# Recognition of a bacterial methyltransferase by a helical minibinder

The target is a bacterial class I SAM-dependent methyltransferase, or possibly one domain of it. The binding site spans a helix with exposed hydrophobic side chains, strands bearing arginines, and an acidic loop.

Target sequence: MDKKRTCSQRLKAVVEALPLKPGIRVLEIGCGPGAAAREIVKHIGKGYVLAIDRSEKAIAQAVKNSEEEIRSGRLSFRKAAVEDFLLEPDEQPFDIAFAVRVGALDGRHPGKGEQALPKIAGALTENGKLYIDGGNPLREIPITGYR

Starting binder, 94 residues: MSIEERFEKVAKKFMEFVKKFMEKNGGKDPTYDQQRKEFAELAYKYGLIQEFRDLFSSTARELLKGLKAGKSLDEIHEEILRKGAKVIKALEAQ

Predicted complex (target, then binder):
Amino acid sequence: MDKKRTCSQRLKAVVEALPLKPGIRVLEIGCGPGAAAREIVKHIGKGYVLAIDRSEKAIAQAVKNSEEEIRSGRLSFRKAAVEDFLLEPDEQPFDIAFAVRVGALDGRHPGKGEQALPKIAGALTENGKLYIDGGNPLREIPITGYR
Amino acid sequence: MSIEERFEKVAKKFMEFVKKFMEKNGGKDPTYDQQRKEFAELAYKYGLIQEFRDLFSSTARELLKGLKAGKSLDEIHEEILRKGAKVIKALEAQ
Repeated sequence: MDKKRTCSQRLKAVVEALPLKPGIRVLEIGCGPGAAAREIVKHIGKGYVLAIDRSEKAIAQAVKNSEEEIRSGRLSFRKAAVEDFLLEPDEQPFDIAFAVRVGALDGRHPGKGEQALPKIAGALTENGKLYIDGGNPLREIPITGYR
Repeated sequence: MSIEERFEKVAKKFMEFVKKFMEKNGGKDPTYDQQRKEFAELAYKYGLIQEFRDLFSSTARELLKGLKAGKSLDEIHEEILRKGAKVIKALEAQ
């Protein structure tokens, strides 16, 4: 079994709890080597995942692990810190955002959270929602005050 | 082939796609998503998946800019090649 491509049982549970549907656009924050992003792609049909991580090394590995998903147009990776993230010109916003074990969003780094949340809100549709791990199994982080 | 030579082939094929799309659709350019899907396939074919993000971002921005300025597709193609070369040089310096 190729460990670079496997998705842990915990990540599968988190992905299955997301409100995924065919055609959905998903922003994943802190994607690491891409395991959750590849799992999300399985549930979205003609949808799209953009997965970001601040680590160039993580992005390079995620791309290497995900060439088929990238070629299909359903998955892209970007090197970005979430507090600096902006949609590209003419890029459509995302329906949901999701982060696993991201310290800027889980209360461990409140100042980084305050920088990140407006950027995430700006990347989401008007009704878009931000989820993080740590609930049952997901927790929604309110973003309406940042729109 | 070098990264730059591969990008030259990708850019040529991408601009052929844009031209055909506009001819078929009454002069309307492809959406950002339609551009991304085509560019991703070309980047995969020519071994540029690692460079895809930066090269596509540069290409899409130059296409949008050039079309808004009323430039010909040949002029836009030249700008895409020039800007992509700078992107490649910056990526190689990392």

All structures and outcomes here are computed, and no binding has been measured. Each mutant is made from the running best, initially the starting binder, and ranked against it.

## The target's strands and adjoining helix

The first mutant carries R53->D in binder helix 3, where the arginine only grazes target E56, F77, R78 and K79. What R53->D produces is much tighter predicted binding. The aspartate lies against target R78 and forms a salt bridge with it, so the gain probably comes from replacing a like charge with a complementary one. This mutant becomes the running best, and D53 is carried forward.

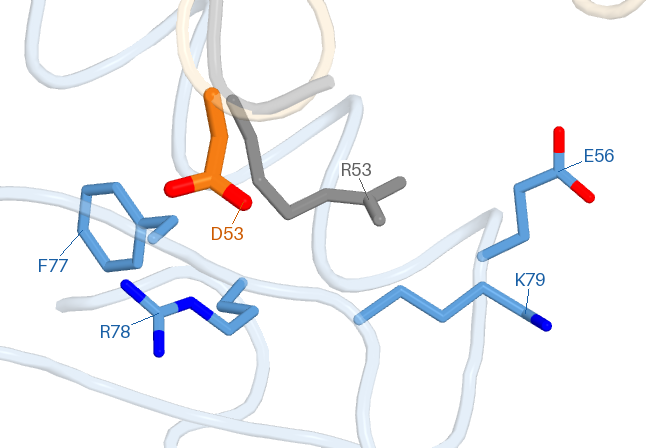
R53->D beside target E56, F77, R78 and K79, with the old side chain in gray, the new one in orange and target residues in blue. These views use one predicted model apiece and draw its polar contacts as dashes; some don't hold up in repeat predictions, and the text doesn't count them.

On the same helix, Q50->M replaces a glutamine that hydrogen-bonds to the backbone of target A60 and rests against target V63. Introduced into the binder, it gives a predicted affinity that is badly compromised. Methionine touches both target residues but loses the hydrogen bond, for which nonpolar contact appears to be a poor substitute. Q50 stays.

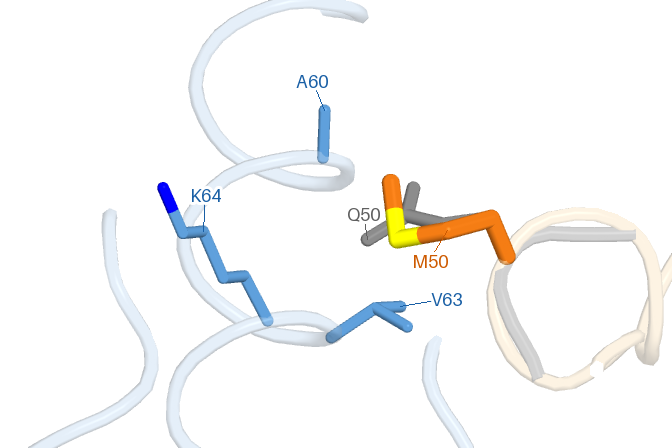
Q50->M beside target A60, V63 and K64.

K37->S/A40->Y alters binder helix 2, where K37 brushes target R71, S72 and G73, and A40 sits against R71. For this mutant, computed affinity falls steeply relative to the running best, and the pair is dropped. The binder cannot be placed reliably on the target. Tyrosine may be too large for the space alanine occupies, although its effect cannot be separated from the loss of the lysine.

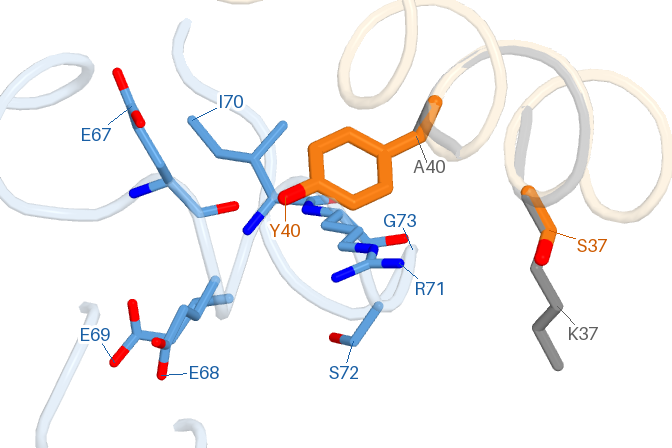
K37->S/A40->Y laid onto the earlier design's pose, near target I70, R71, S72 and G73.

Q50->M/F52->Y changes both the glutamine that bonds to target A60 and a phenylalanine that contacts target I70. Predicted binding under this pair is severely impaired, and neither substitution is kept. Binder Y52 still meets I70, while M50 touches target A60, V63 and K64 without the hydrogen bond. Since methionine alone is already costly, the result says little about the added hydroxyl.

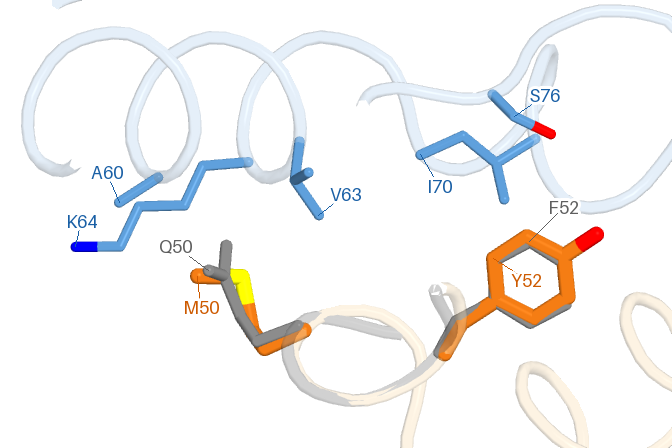
Q50->M/F52->Y with target A60, V63, K64 and I70.

Q50->Y puts an aromatic ring in place of the amide beside target A60 and V63. The substitution produces far weaker predicted binding and is set aside. No dependable model of the complex emerges; plausibly, the rigid ring neither fits against the target helix nor reproduces the hydrogen-bonding geometry of glutamine.

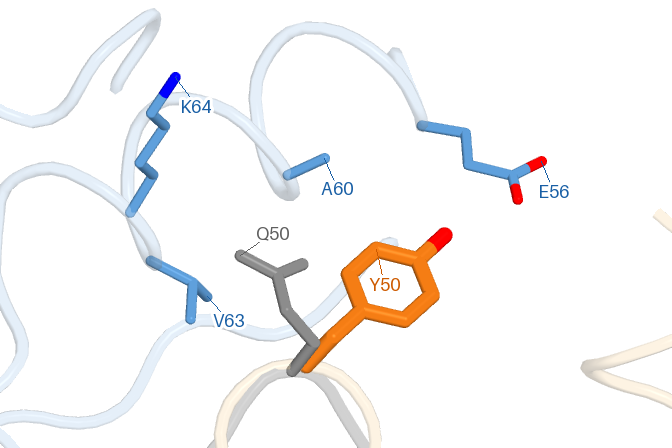
Q50->Y superimposed on the earlier design's pose, beside target E56, A60, V63 and K64.

## Binder helix 2 and the target's charged patches

In Y32->N/D33->K, the original tyrosine lies across the target's acidic loop at E88, D90 and E91, and the aspartate forms a salt bridge with target R25. The pair gives a modelled affinity that is greatly reduced, and is not retained. The binder's position becomes uncertain. Lysine would bring a like charge to R25 and asparagine would cover less of the loop, so either could be responsible.

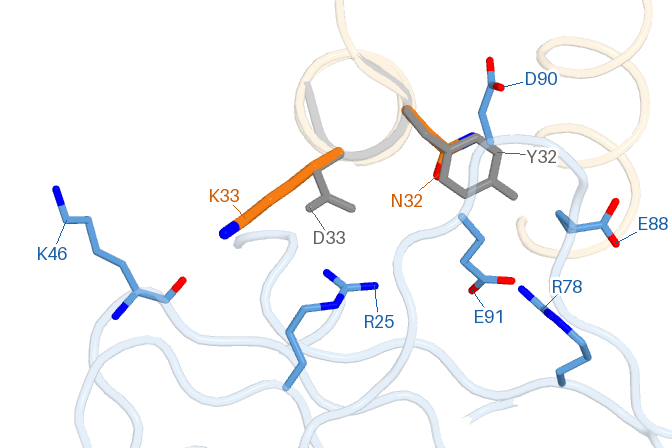
Y32->N/D33->K laid onto the earlier design's pose, with target R25, E88, D90 and E91.

Y32->R/A90->E replaces the same loop-facing tyrosine, along with an alanine in binder helix 4 that has no persistent target contact. For this mutant, predicted affinity rises. Binder R32 keeps the contacts with target E88, D90 and E91 and adds a salt bridge to D90, which seems to outweigh the nearby like charge of target R78. Binder E90 makes no lasting contact. Elsewhere, binder S57 now touches target E88 without hydrogen-bonding to it, and binder Q94 reaches target E56. This comparison alone cannot divide the credit between the substitutions. Both join D53 in the new running best.

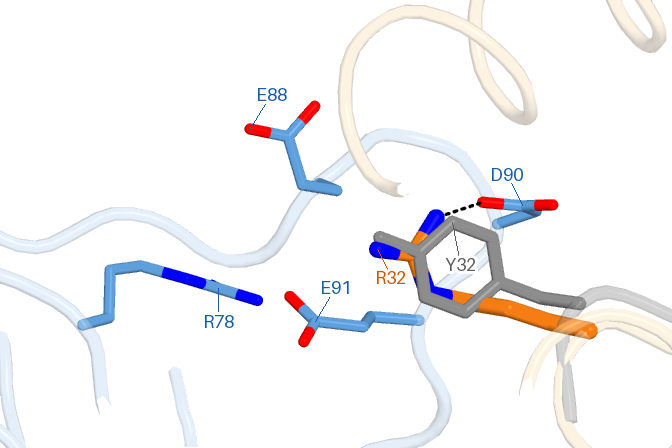
Y32->R among target R78, E88, D90 and E91.

R36->E/E41->D changes two charged residues of helix 2. Binder R36, though close to target R25, rests on target Y48 and hydrogen-bonds to the backbone of target G73; binder E41 forms a salt bridge with target R71. Computed binding is strongly impaired, and the pair is discarded. The complex has no well-defined arrangement. Glutamate cannot donate arginine's hydrogen bond, and the shorter aspartate may fall short of R71.

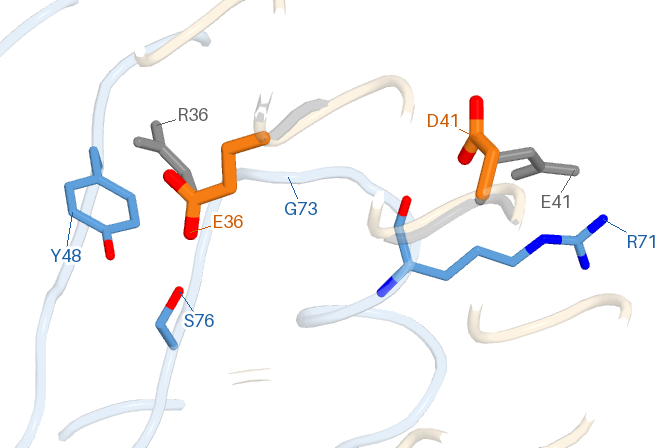
R36->E/E41->D overlaid on the earlier design's pose, with target Y48, R71, G73 and S76.

R32->Y/Q50->M exchanges the arginine paired with target D90 and the glutamine bonded to target A60. What it produces is much weaker predicted binding, so the running best stands. Both new side chains still contact the target, but the salt bridge and backbone hydrogen bond are gone. Binder S57 regains its hydrogen bond to target E88, while binder A40 and Q94 lose their contacts. Given its earlier effect, methionine could account for much of the decline.

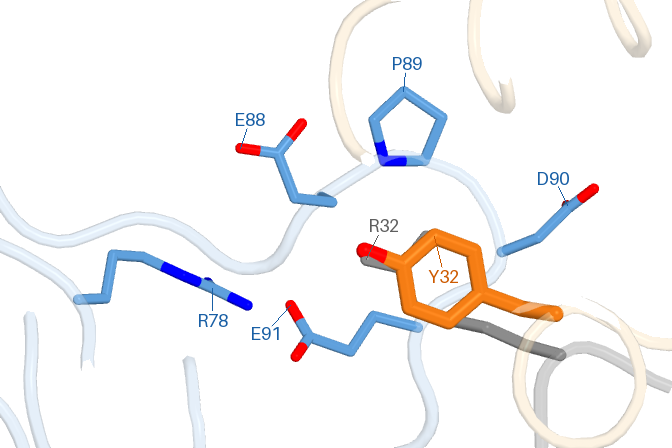
R32->Y beside target R78 and the loop from E88 to E91.

K37->N/L64->S replaces a lysine that skims target R71 to G73 and a helix 3 leucine that leans on target P89 and D90. Together they give an expected affinity that is much lower, and neither is kept. The model offers no trustworthy placement. Loss of leucine's nonpolar contact with the proline is a plausible cause, though K37 may matter more than its light contacts suggest.

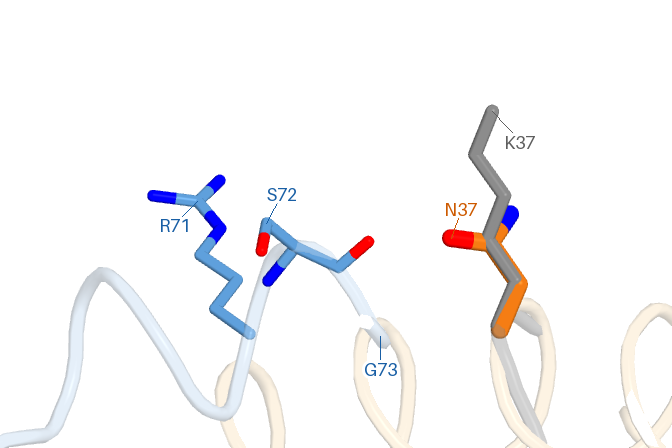
K37->N laid onto the earlier design's pose, next to target R71, S72 and G73.

R32->L/Y44->D removes the arginine at the acidic loop and a tyrosine lying against target R71. Predicted affinity falls sharply, leaving the running best unchanged. The new contacts cannot be assigned with confidence. Leucine cannot pair with target D90, and aspartate, although opposite in charge to R71, lacks the broad ring of tyrosine; both losses may contribute.

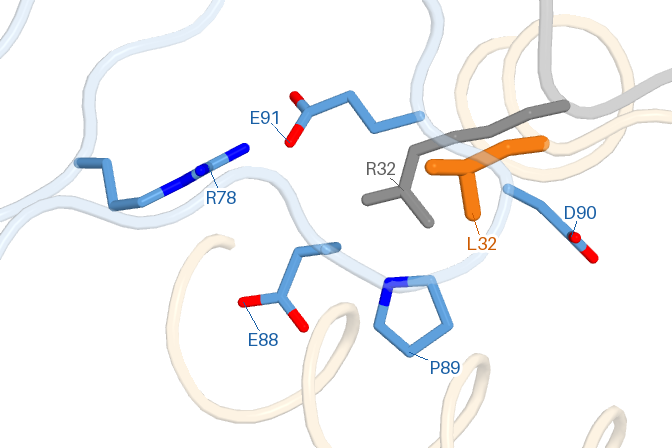
R32->L with target R78, E88, P89, D90 and E91.

R32->H/K37->L again changes the partner of target D90, now with the lysine near target S72 and G73. Modelled binding under these substitutions is heavily impaired, and they are dropped. The binder's orientation is unresolved. Histidine, shorter and mostly neutral, probably suits the acidic loop less well than arginine, but the share due to leucine is unknown.

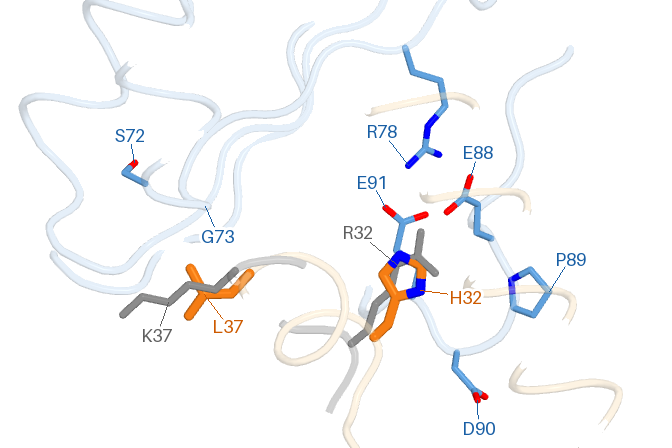
R32->H/K37->L with target S72, G73, E88, D90 and E91.

## Along the face of the target helix

Q50->L places a branched hydrocarbon where glutamine meets target V63 and the backbone of A60. It produces far weaker computed binding, and Q50 remains. Leucine touches both residues but cannot make the hydrogen bond, suggesting that similar size is not enough. Contacts of binder D53 with target F77 and of binder L64 with target P89 also disappear.

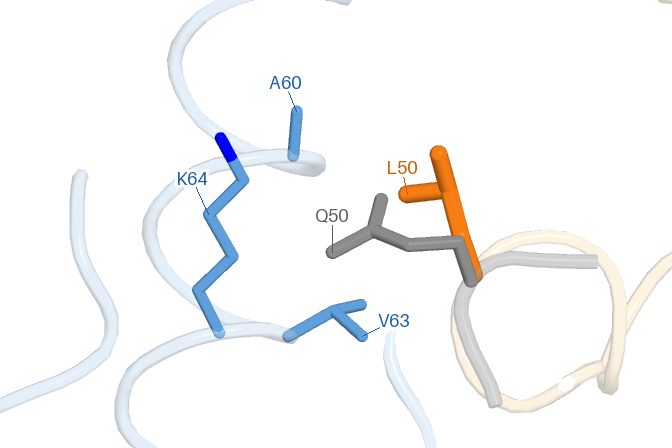
Q50->L beside target A60, V63 and K64.

A40->V/A60->F enlarges two binder alanines, the first against target R71 and the second just within reach of target D90. The pair gives a predicted affinity that is seriously compromised, and is not carried forward. Binder F60 settles on target P89 and D90, and binder R32 gains a salt bridge to target E91, but V40 only grazes target I70. Binder E41 and I49 lose their packing against R71 and I70, respectively. The extra bulk may shift the binder, improving contact with the loop at the expense of the helix.

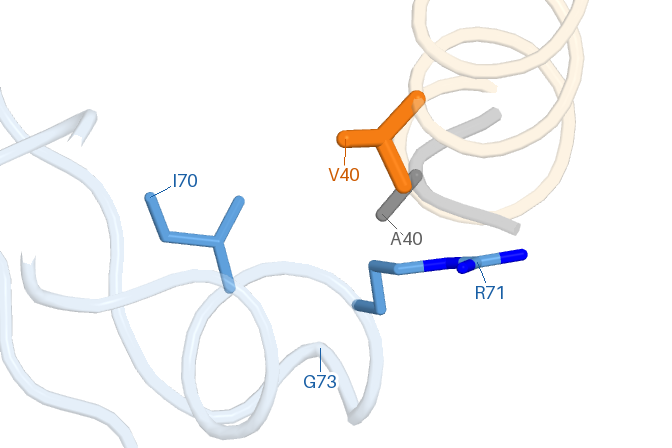
A40->V near target I70, R71 and G73.

Q50->I replaces the hydrogen-bond partner of target A60 with a β-branched residue. Expected affinity falls far below that of the running best, which is retained. Isoleucine scarcely reaches target V63 and K64, and contacts with target F77, P89 and E56 are lost elsewhere. It appears to supply neither the hydrogen bond nor the close fit of glutamine.

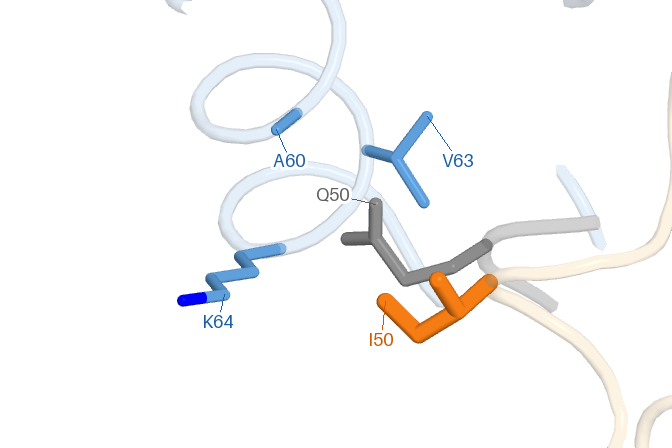
Q50->I with target A60, V63 and K64.

## The acidic loop and the hydrophobic patch

R32->S shortens the side chain that spans target E88, D90 and E91. Predicted binding is greatly impaired, and R32 stays. Serine makes only glancing contact with D90, and the binder also loses contacts with target F77, P89 and E56. This single substitution suggests that the loop calls for arginine's reach, its charge, or both.

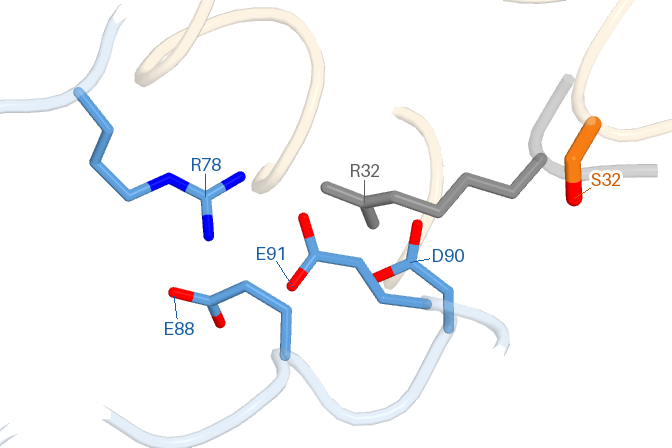
R32->S beside target R78, E88, D90 and E91.

K13->E/R32->Y changes a helix 1 lysine with no regular target contact and the arginine paired with target D90. The result is much weaker modelled binding, and the pair is rejected. Binder E13 stays clear of the target, while Y32 covers the loop without a salt bridge; contacts made by binder D53, S57 and Q94 are also lost. The missing bridge is a likely cause, although an indirect effect of E13 cannot be excluded.

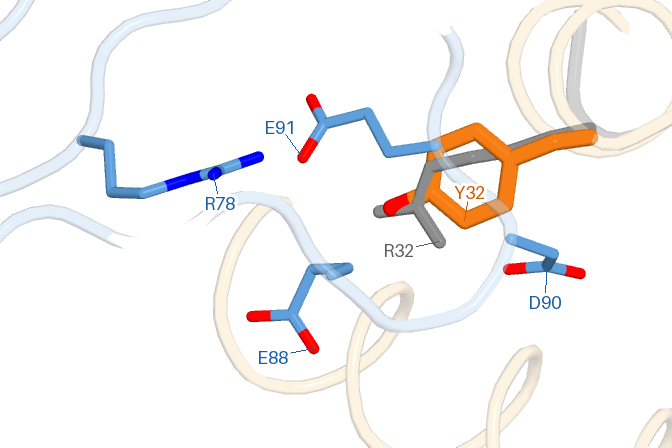
R32->Y among target R78, E88, D90 and E91.

I49->W enlarges a binder isoleucine seated among target V63, E67 and I70. It gives a computed affinity that is sharply reduced, so I49 is kept. Tryptophan retains only V63. Binder K37 and Y44 gain contacts while A40, D53 and S57 lose some, as though the large ring displaces the binder instead of fitting the patch.

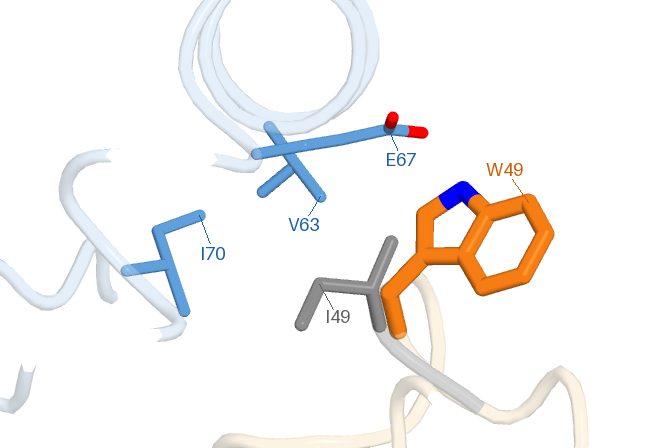
I49->W against target V63, E67 and I70.

## The interface as a whole

The best design overall carries Y32->R/R53->D/A90->E. It ranks far above the starting binder, and its interface is predicted with confidence.

Final binder: MSIEERFEKVAKKFMEFVKKFMEKNGGKDPTRDQQRKEFAELAYKYGLIQEFDDLFSSTARELLKGLKAGKSLDEIHEEILRKGAKVIKELEAQ

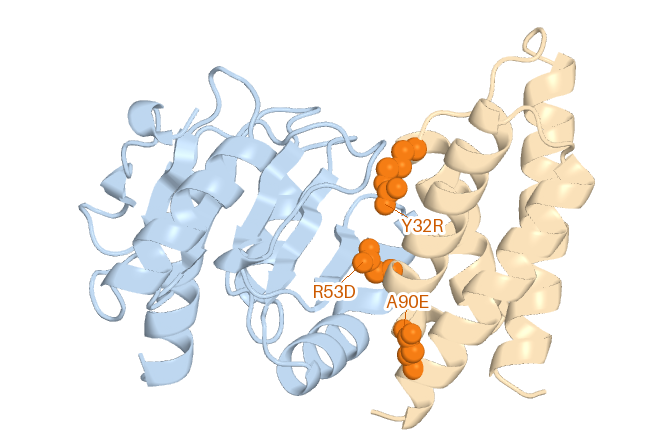
The final complex, with the target in pale blue, the binder in pale orange and side chains that differ from the start as orange spheres.

The predictions favor charges matched locally to the target. Binder R32 and R61 pair with target D90 and E88, while the acidic binder residues D53, D33 and E41 meet target R78, R25 and R71, respectively. The clearest support is for aspartate at binder position 53, arginine at 32, isoleucine at 49 and glutamine at 50, whose hydrogen bond to the target backbone is seen with none of its replacements.

The models also favor keeping binder R36 for its backbone hydrogen bond, aromatic rings at 44 and 52, leucine at 64 and small residues at 40 and 60, though these positions are varied only in pairs. They argue against an arginine at 53 facing target R78, against trading hydrogen bonds or salt bridges for nonpolar contact, and against added bulk where the binder lies close to the target helix.